How does an antibody grip a surface that is part grease and part polar loop? This site, on a cupin domain-containing protein from Thalassospira, sets methionines and other hydrophobic side chains beside charged residues and exposed backbone. A binder has to cover the former without leaving the latter short of water or hydrogen-bond partners. The structures and binding effects described here all come from computation, with no experiment behind them.

Target sequence: MEKPTENHPDHGKPVVDVHDGVKLLDSGVNFVGEQVSYPPGKAKIKSMLATMAPGQKTGWHKHGVPTYGYILEGQITVDYGDAGKTTYHAGEGVLEAMDYWHEGVNDGDVPARVVVVFMGAEGAENVIYKPDAPSD

Starting antibody Fv: VH: EVQLVQSGAEVKKPGESLKISCKGSGYTFTDYLIGWVRQMPGKGLEWMGDIFPKTGWTYYSEKFKVQVTISADKSISTAYLQWSSLKASDTAMYYCARKTPYISGWLDYWGQGTLVTVSS VL: DIVMTQTPLSLSVTPGQPASISCRSSQSLVNFVGRNALHWYLQKPGQSPQLLIYEASKRFEGVPDRFSGSGSGTDFTLKISRVEAEDVGVYYCMQALTPALTFGQGTKVEIK

Computed backbone of the complex, before any changes:
Amino acid sequence: MEKPTENHPDHGKPVVDVHDGVKLLDSGVNFVGEQVSYPPGKAKIKSMLATMAPGQKTGWHKHGVPTYGYILEGQITVDYGDAGKTTYHAGEGVLEAMDYWHEGVNDGDVPARVVVVFMGAEGAENVIYKPDAPSD
Amino acid sequence: EVQLVQSGAEVKKPGESLKISCKGSGYTFTDYLIGWVRQMPGKGLEWMGDIFPKTGWTYYSEKFKVQVTISADKSISTAYLQWSSLKASDTAMYYCARKTPYISGWLDYWGQGTLVTVSS
Amino acid sequence: DIVMTQTPLSLSVTPGQPASISCRSSQSLVNFVGRNALHWYLQKPGQSPQLLIYEASKRFEGVPDRFSGSGSGTDFTLKISRVEAEDVGVYYCMQALTPALTFGQGTKVEIK
Repeated sequence: MEKPTENHPDHGKPVVDVHDGVKLLDSGVNFVGEQVSYPPGKAKIKSMLATMAPGQKTGWHKHGVPTYGYILEGQITVDYGDAGKTTYHAGEGVLEAMDYWHEGVNDGDVPARVVVVFMGAEGAENVIYKPDAPSD
Repeated sequence: EVQLVQSGAEVKKPGESLKISCKGSGYTFTDYLIGWVRQMPGKGLEWMGDIFPKTGWTYYSEKFKVQVTISADKSISTAYLQWSSLKASDTAMYYCARKTPYISGWLDYWGQGTLVTVSS
Repeated sequence: DIVMTQTPLSLSVTPGQPASISCRSSQSLVNFVGRNALHWYLQKPGQSPQLLIYEASKRFEGVPDRFSGSGSGTDFTLKISRVEAEDVGVYYCMQALTPALTFGQGTKVEIK
């Protein structure tokens, strides 16, 4: 699989020509084949720069809104349960699951840095955690 | 049961080297980070740094990153905190603690502490 | 970086009475997965610290239900509904929003 080369910020070097942009995501359908949908109502976008140390994990969750992740550095492996598992590397964009429980893990050996964008609305839940198992 | 057992108290002189240990048991050692926390006499808690034993990755507090070395030997489920040249100001209680792998990163189980006394 | 401020720094409580400790952070502790990366510890005299509350409000296993945590974002509270003699010690909040962890200054709780 071919990836864009050296899209890293380095002083004095342009990353992308204005006319030849690099496509990171152009889809409404995510890895598990899910069509995502915008919530109704007044838009409320939240974006964060997240760092995940080696071995860290998000816990099982899903998103109440369309959520985009861009891997700046390192890697994140996302486990979608029965729907499969895949690893995203630096330079890749991720359309996150809304109706599938999933867990991200940094199973690499360097920190992962991720831009996370919740394309939400007022009152919508950006992250929904999986309830604990009801046993014991 | 999860346990972190630290090496015994140390009495040292300025300029001496020291390596103290923290042995984990009752869990998969390579699934969790180990953090080191300093408590100077009569003072609060200061985080010094973490290690992920699976990969050897370390992350240090800016205050401590040139003062100590954190390492681990995953084959014996043991983490270490090490000084190449102790100072009297290193006199303190040192704790290891297991850090959960979740992003919220809480310290769930703690060692009993190792008292390090550095005096002439 | 992230500053954690506890109030009060010292608290004398009549046995059986409630106690309340405040912890304030210099920035929101809500992480990108929507959890508050704020945890509470108790260090009893002569002992190691022990976890009481994680993610602002969740009691760790074995912690009595007279301990409760609340708050979100920058303002957090630990409450002891009825202080007992075994509850004396120093209480610390700790942020884990970033890889660099920070403890509050500690709140010493004593029986008067």

Binder residues are marked HC (heavy chain) or LC (light chain), and unmarked residues belong to the target. Numbering runs sequentially along each chain. Each step modifies the running best and is compared with it.

## Step 1: LC V33Y

LC Val33, in CDR-L1, rests against Thr58 and Tyr129. How does LC V33Y affect binding strength?

Result: Predicted binding strength falls sharply. No reliable bound structure emerges, though a plausible reading is that tyrosine is too large for valine's space. The start remains the running best.

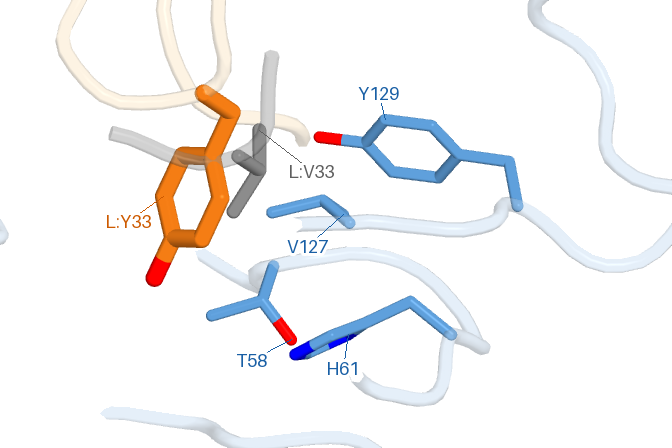
LC V33Y near Thr58 and Tyr129, with the old side chain gray, the new one orange and target residues blue. Dashes in these pictures mark polar contacts in a single prediction; the discussion ignores those that don't recur across predictions.

## Step 2: LC G34E

Next door, LC Gly34 makes no lasting contact with the target. Is binding impaired by LC G34E?

Result: Not at all; it is predicted to improve. The glutamate forms a salt bridge with Lys46, hydrogen-bonds to Asn126 and lies against Asn126 and Val127. Reaching these partners probably explains the gain, and the replacement is carried forward.

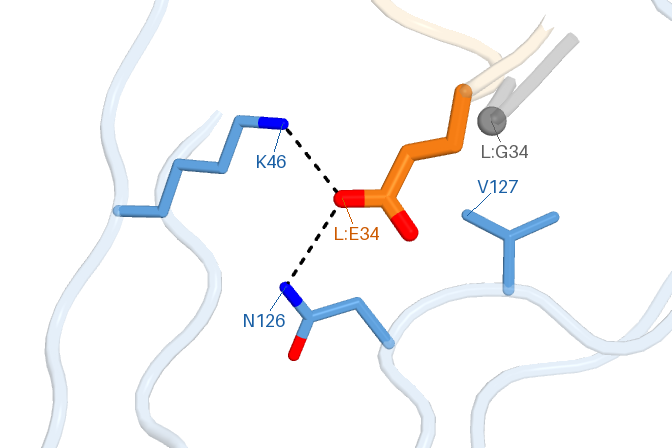
LC G34E with the target's Lys46, Asn126 and Val127.

## Step 3: HC T55G, HC Y102V, LC R35N

HC Thr55 (CDR-H2) touches Asp109, HC Tyr102 (CDR-H3) covers Lys57 and Gly59, and LC Arg35 (CDR-L1) leans on Tyr129. What would you expect from shrinking them to glycine, valine and asparagine?

Result: Expect much weaker binding. The complex cannot be modelled confidently, so lost packing is only a guess, and this step cannot single out a culprit. None is kept.

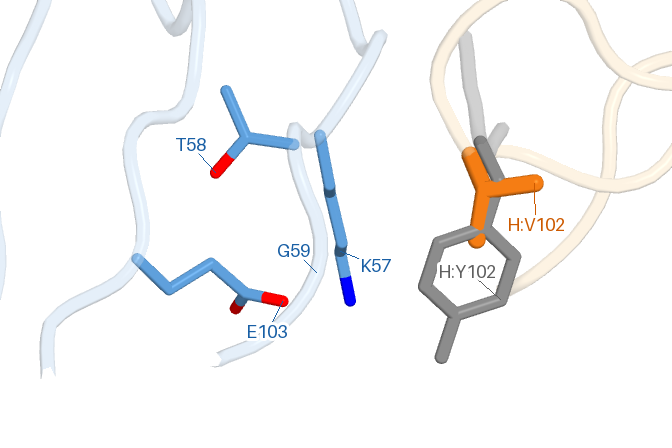
HC Y102V beside the target's Lys57, Thr58 and Gly59.

## Step 4: HC F52T, HC I103E, LC F32M

HC Phe52 (CDR-H2) covers Pro54 and Gly55. HC Ile103 (CDR-H3) contacts Met52, Gln56 and Lys57, while LC Phe32 (CDR-L1) meets Met48, Ala50 and Met52. What do threonine, glutamate and methionine, respectively, do to binding?

Result: Computed binding strength drops steeply, and the set is discarded. There is no trustworthy structure to inspect, but a charge beside Met52 could be costly, as could losing two aromatic rings.

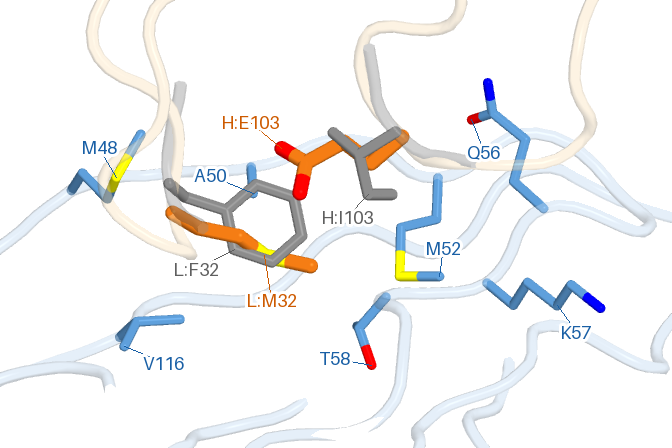
LC F32M and HC I103E around the target's Met48, Met52 and Lys57.

## Step 5: HC P101Y, HC Y102R, LC F32L

In CDR-H3, HC Pro101 pairs its backbone with that of Lys57, and HC Tyr102 lies over Lys57 and Gly59. LC Phe32 sits on the methionine patch. Do tyrosine, arginine and leucine at these positions impair binding?

Result: No, predicted binding is roughly preserved. HC Tyr101 keeps the backbone bond, which needs no particular side chain, and HC Arg102 adds a backbone hydrogen bond to Gln56. LC Leu32 trades Met52 for Val116, and LC Pro99 picks up Thr51. Gains and losses may cancel, and the running best stands.

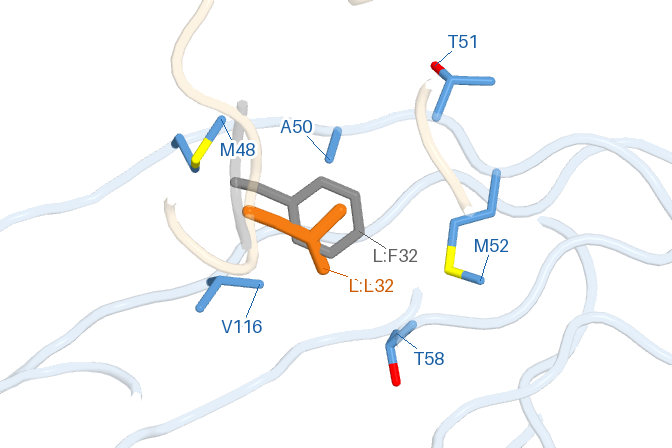
LC F32L facing the target's Met48, Ala50, Met52 and Val116.

## Step 6: HC F52D, HC Y102T, HC I103L

HC Phe52, HC Tyr102 and HC Ile103 line the target loop from Pro54 to Gly59. What should happen with aspartate, threonine and leucine in their places?

Result: Expect weaker binding. HC Leu103 keeps its predecessor's contacts and adds Thr58, but HC Asp52 only grazes Pro54 and Gly55. HC Thr102 exchanges packing for a backbone hydrogen bond to Gln56, and HC Thr55 loses Asp109. Reduced coverage of the loop may be responsible, and the set is dropped.

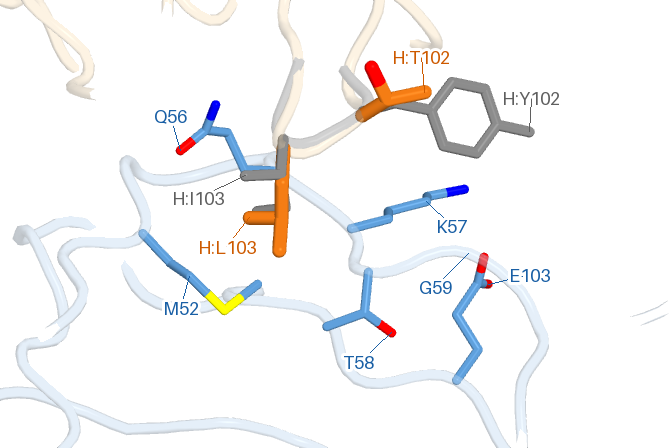
HC I103L and HC Y102T along the target's Met52, Gln56, Lys57 and Gly59.

## Step 7: LC E34L

LC Glu34 engages Lys46, Asn126 and Val127. What is the impact of LC E34L?

Result: Modelled binding strength decreases. Leucine still touches Asn126 and Val127 but forms neither the salt bridge nor the hydrogen bond, suggesting that glutamate's value lies in its carboxylate. Glutamate stays.

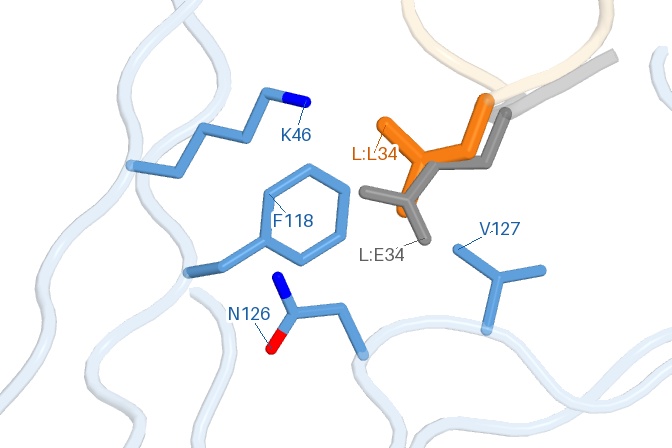
LC E34L near the target's Lys46, Asn126 and Val127.

## Step 8: HC Y102V

HC Tyr102 spans Lys57 and Gly59. Is binding impaired by HC Y102V alone?

Result: Yes, severely, in the prediction. Valine makes only glancing contact with Gln56 and Lys57. It probably lacks tyrosine's reach, and it shows none of the hydrogen bonding seen with arginine or threonine. This replacement could account for much of step 3's loss, and it is rejected.

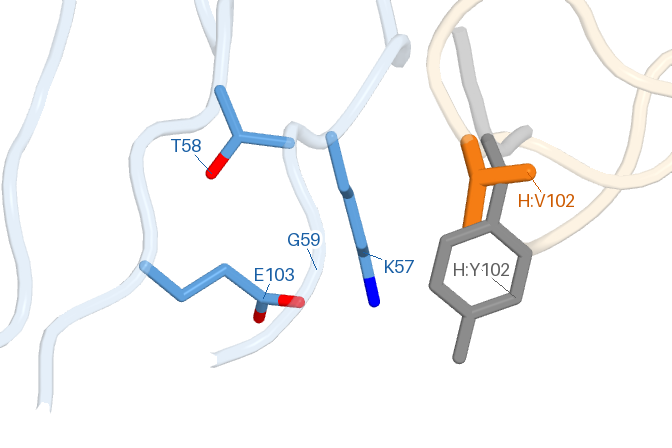
HC Y102V with the target's Lys57, Gly59 and Glu103.

## Step 9: LC P99L

LC Pro99, in CDR-L3, has no consistent target contact in the running best. What would you expect from LC P99L?

Result: Expect stronger binding. Leucine reaches Thr51 and Ala53, and this added packing apparently outweighs the loss of LC Glu34's hydrogen bond to Asn126. The replacement joins the running best.

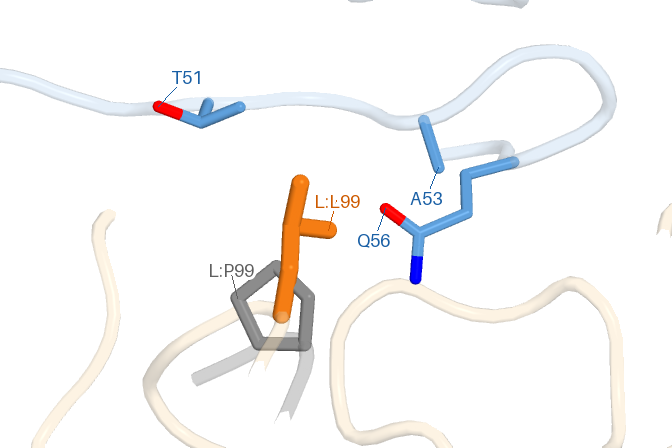
LC P99L beside the target's Thr51, Ala53 and Gln56.

## Step 10: LC F32I, LC E34G, LC R35K

LC Phe32 now contacts Met48, Ala50, Met52, Thr58 and Val116. LC Glu34 pairs with Lys46, and LC Arg35 meets Tyr129. How do isoleucine, glycine and lysine change binding strength?

Result: It is predicted to stay about the same. LC Ile32 holds Met48 and Ala50, and LC Lys35 keeps Tyr129, but the salt bridge disappears. Another replacement may compensate, although the contacts do not show how. The running best is unchanged.

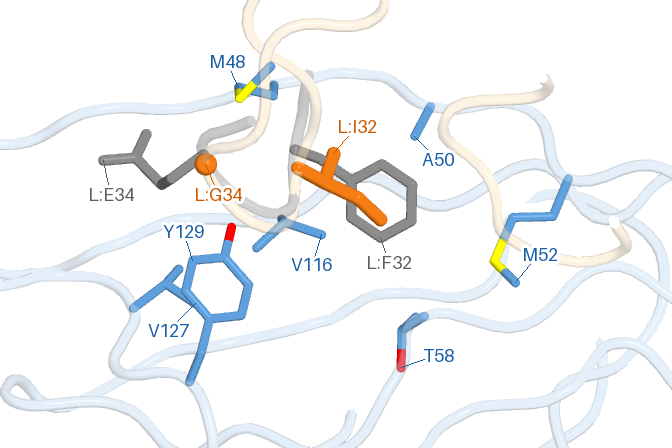
LC F32I and LC E34G near the target's Met48, Ala50 and Val127.

## Step 11: LC L97F

LC Leu97, in CDR-L3, has no regular partner on the target. Does LC L97F impair binding?

Result: No, computed binding is about level. Phenylalanine reaches Met48, while LC Val33 loses Tyr129 and LC Leu99 loses Thr51. This looks like an even trade and is not carried forward.

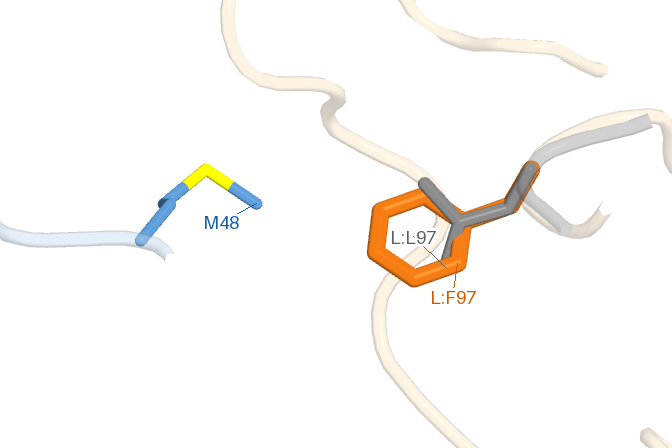
LC L97F with the target's Met48.

## Step 12: LC R35W

LC Arg35 lies against Tyr129. What should we expect from LC R35W?

Result: Expect weaker binding. Tryptophan keeps the contact and even hydrogen-bonds to Tyr129, so the contacts leave the decline unexplained. Arginine stays.

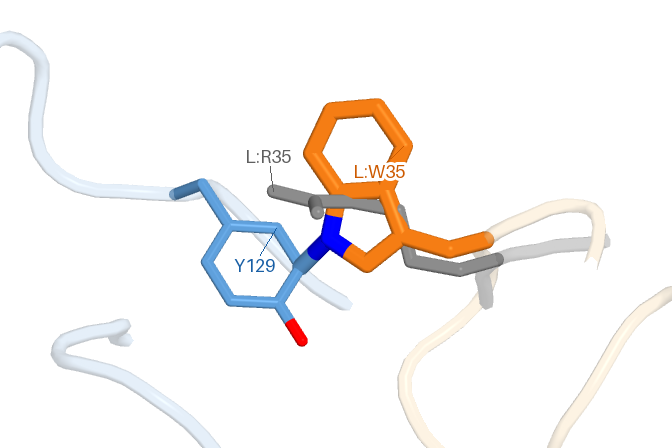
LC R35W beside the target's Tyr129.

## Step 13: LC F32Y

LC Phe32 occupies the patch around Met48, Ala50 and Met52. What does adding a hydroxyl through LC F32Y do?

Result: Predicted binding strength decreases. Tyrosine retains those partners but loses Thr58 and Val116. Its hydroxyl may fit poorly on this largely nonpolar surface, and the replacement is dropped.

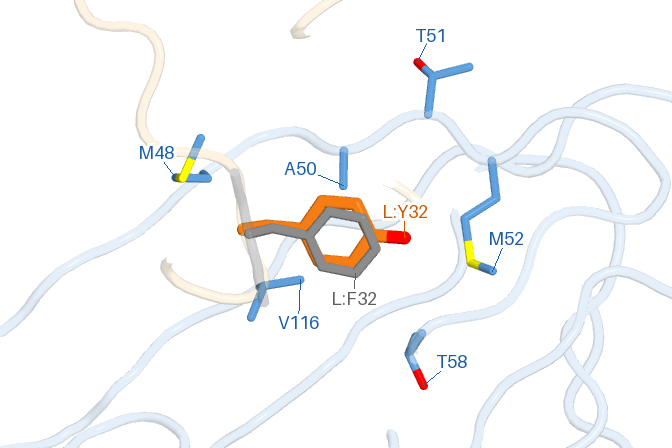
LC F32Y among the target's Met48, Met52, Thr58 and Val116.

## Step 14: HC L33Y, HC T58I, LC F32I

HC Leu33 (CDR-H1) just brushes Pro54, HC Thr58 (CDR-H2) makes no stable contact, and LC Phe32 covers the methionine patch. Is binding impaired by tyrosine at the first position and isoleucine at the other two?

Result: No, modelled binding is enhanced. HC Tyr33 hydrogen-bonds to the backbone of Pro54 and Gln56 and rests against Gln56. HC Ile58 finds no partner, and LC Ile32 keeps Met48 and Ala50. LC Glu34 regains its bond to Asn126, while LC Leu99 loses Thr51. The new hydrogen bonds are a plausible cause, but no replacement is isolated here. All three are carried forward.

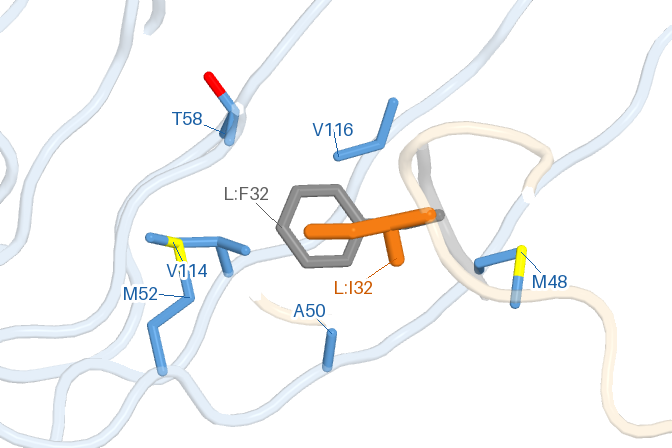
LC F32I facing the target's Met48, Ala50 and Met52.

## Step 15: LC E34V, LC R35Y, LC L99W

LC Glu34 bonds with Lys46 and Asn126, LC Arg35 touches Tyr129, and LC Leu99 meets Ala53. What would you expect from valine, tyrosine and tryptophan here?

Result: Expect much weaker binding. LC Val34 loses the polar interactions and only skims Tyr129. LC Tyr35 keeps Tyr129 and LC Trp99 contacts Ala53 and Gln56, but neighboring contacts rearrange. The missing carboxylate and added bulk may both contribute, and the set is rejected.

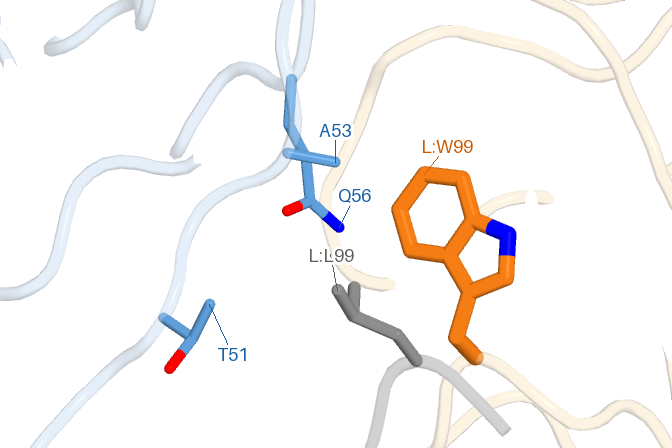
LC L99W near the target's Thr51, Ala53 and Gln56.

## The overall best

The step 14 design ranks highest, with a confidently modelled interface and far better predicted binding than the start. It carries HC L33Y, HC T58I, LC F32I, LC G34E and LC P99L.

Its sequence: VH: EVQLVQSGAEVKKPGESLKISCKGSGYTFTDYYIGWVRQMPGKGLEWMGDIFPKTGWIYYSEKFKVQVTISADKSISTAYLQWSSLKASDTAMYYCARKTPYISGWLDYWGQGTLVTVSS VL: DIVMTQTPLSLSVTPGQPASISCRSSQSLVNIVERNALHWYLQKPGQSPQLLIYEASKRFEGVPDRFSGSGSGTDFTLKISRVEAEDVGVYYCMQALTLALTFGQGTKVEIK

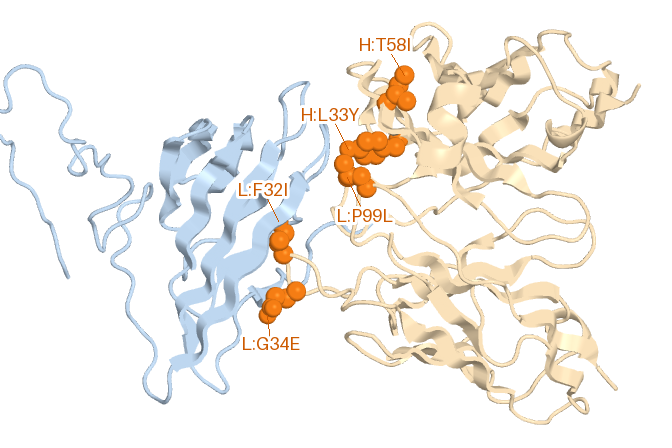
The final complex, with the target pale blue, the binder pale orange and side chains that differ from the start as orange spheres.

## What this target wants

Along the Pro54 to Gly59 loop, the predictions favor aromatic cover and backbone hydrogen bonds. HC Phe52 and HC Trp57 rest on Pro54, HC Tyr33 bonds to the loop's backbone, and HC Tyr102 spans Lys57 and Gly59. HC Pro101 and HC Ile103 pair their backbones with Lys57.

On the strands, they favor a nonpolar side chain at LC 32, a compact valine at LC 33, glutamate at LC 34 facing Lys46, and leucine at LC 99 against Ala53. Arginine suits LC 35, and lysine may serve too.

They disfavor valine at HC 102, tyrosine at LC 32 or LC 33, leucine at LC 34 and tryptophan at LC 35. Acidic residues at HC 52 and HC 103 also look risky, though that evidence comes only from combined replacements.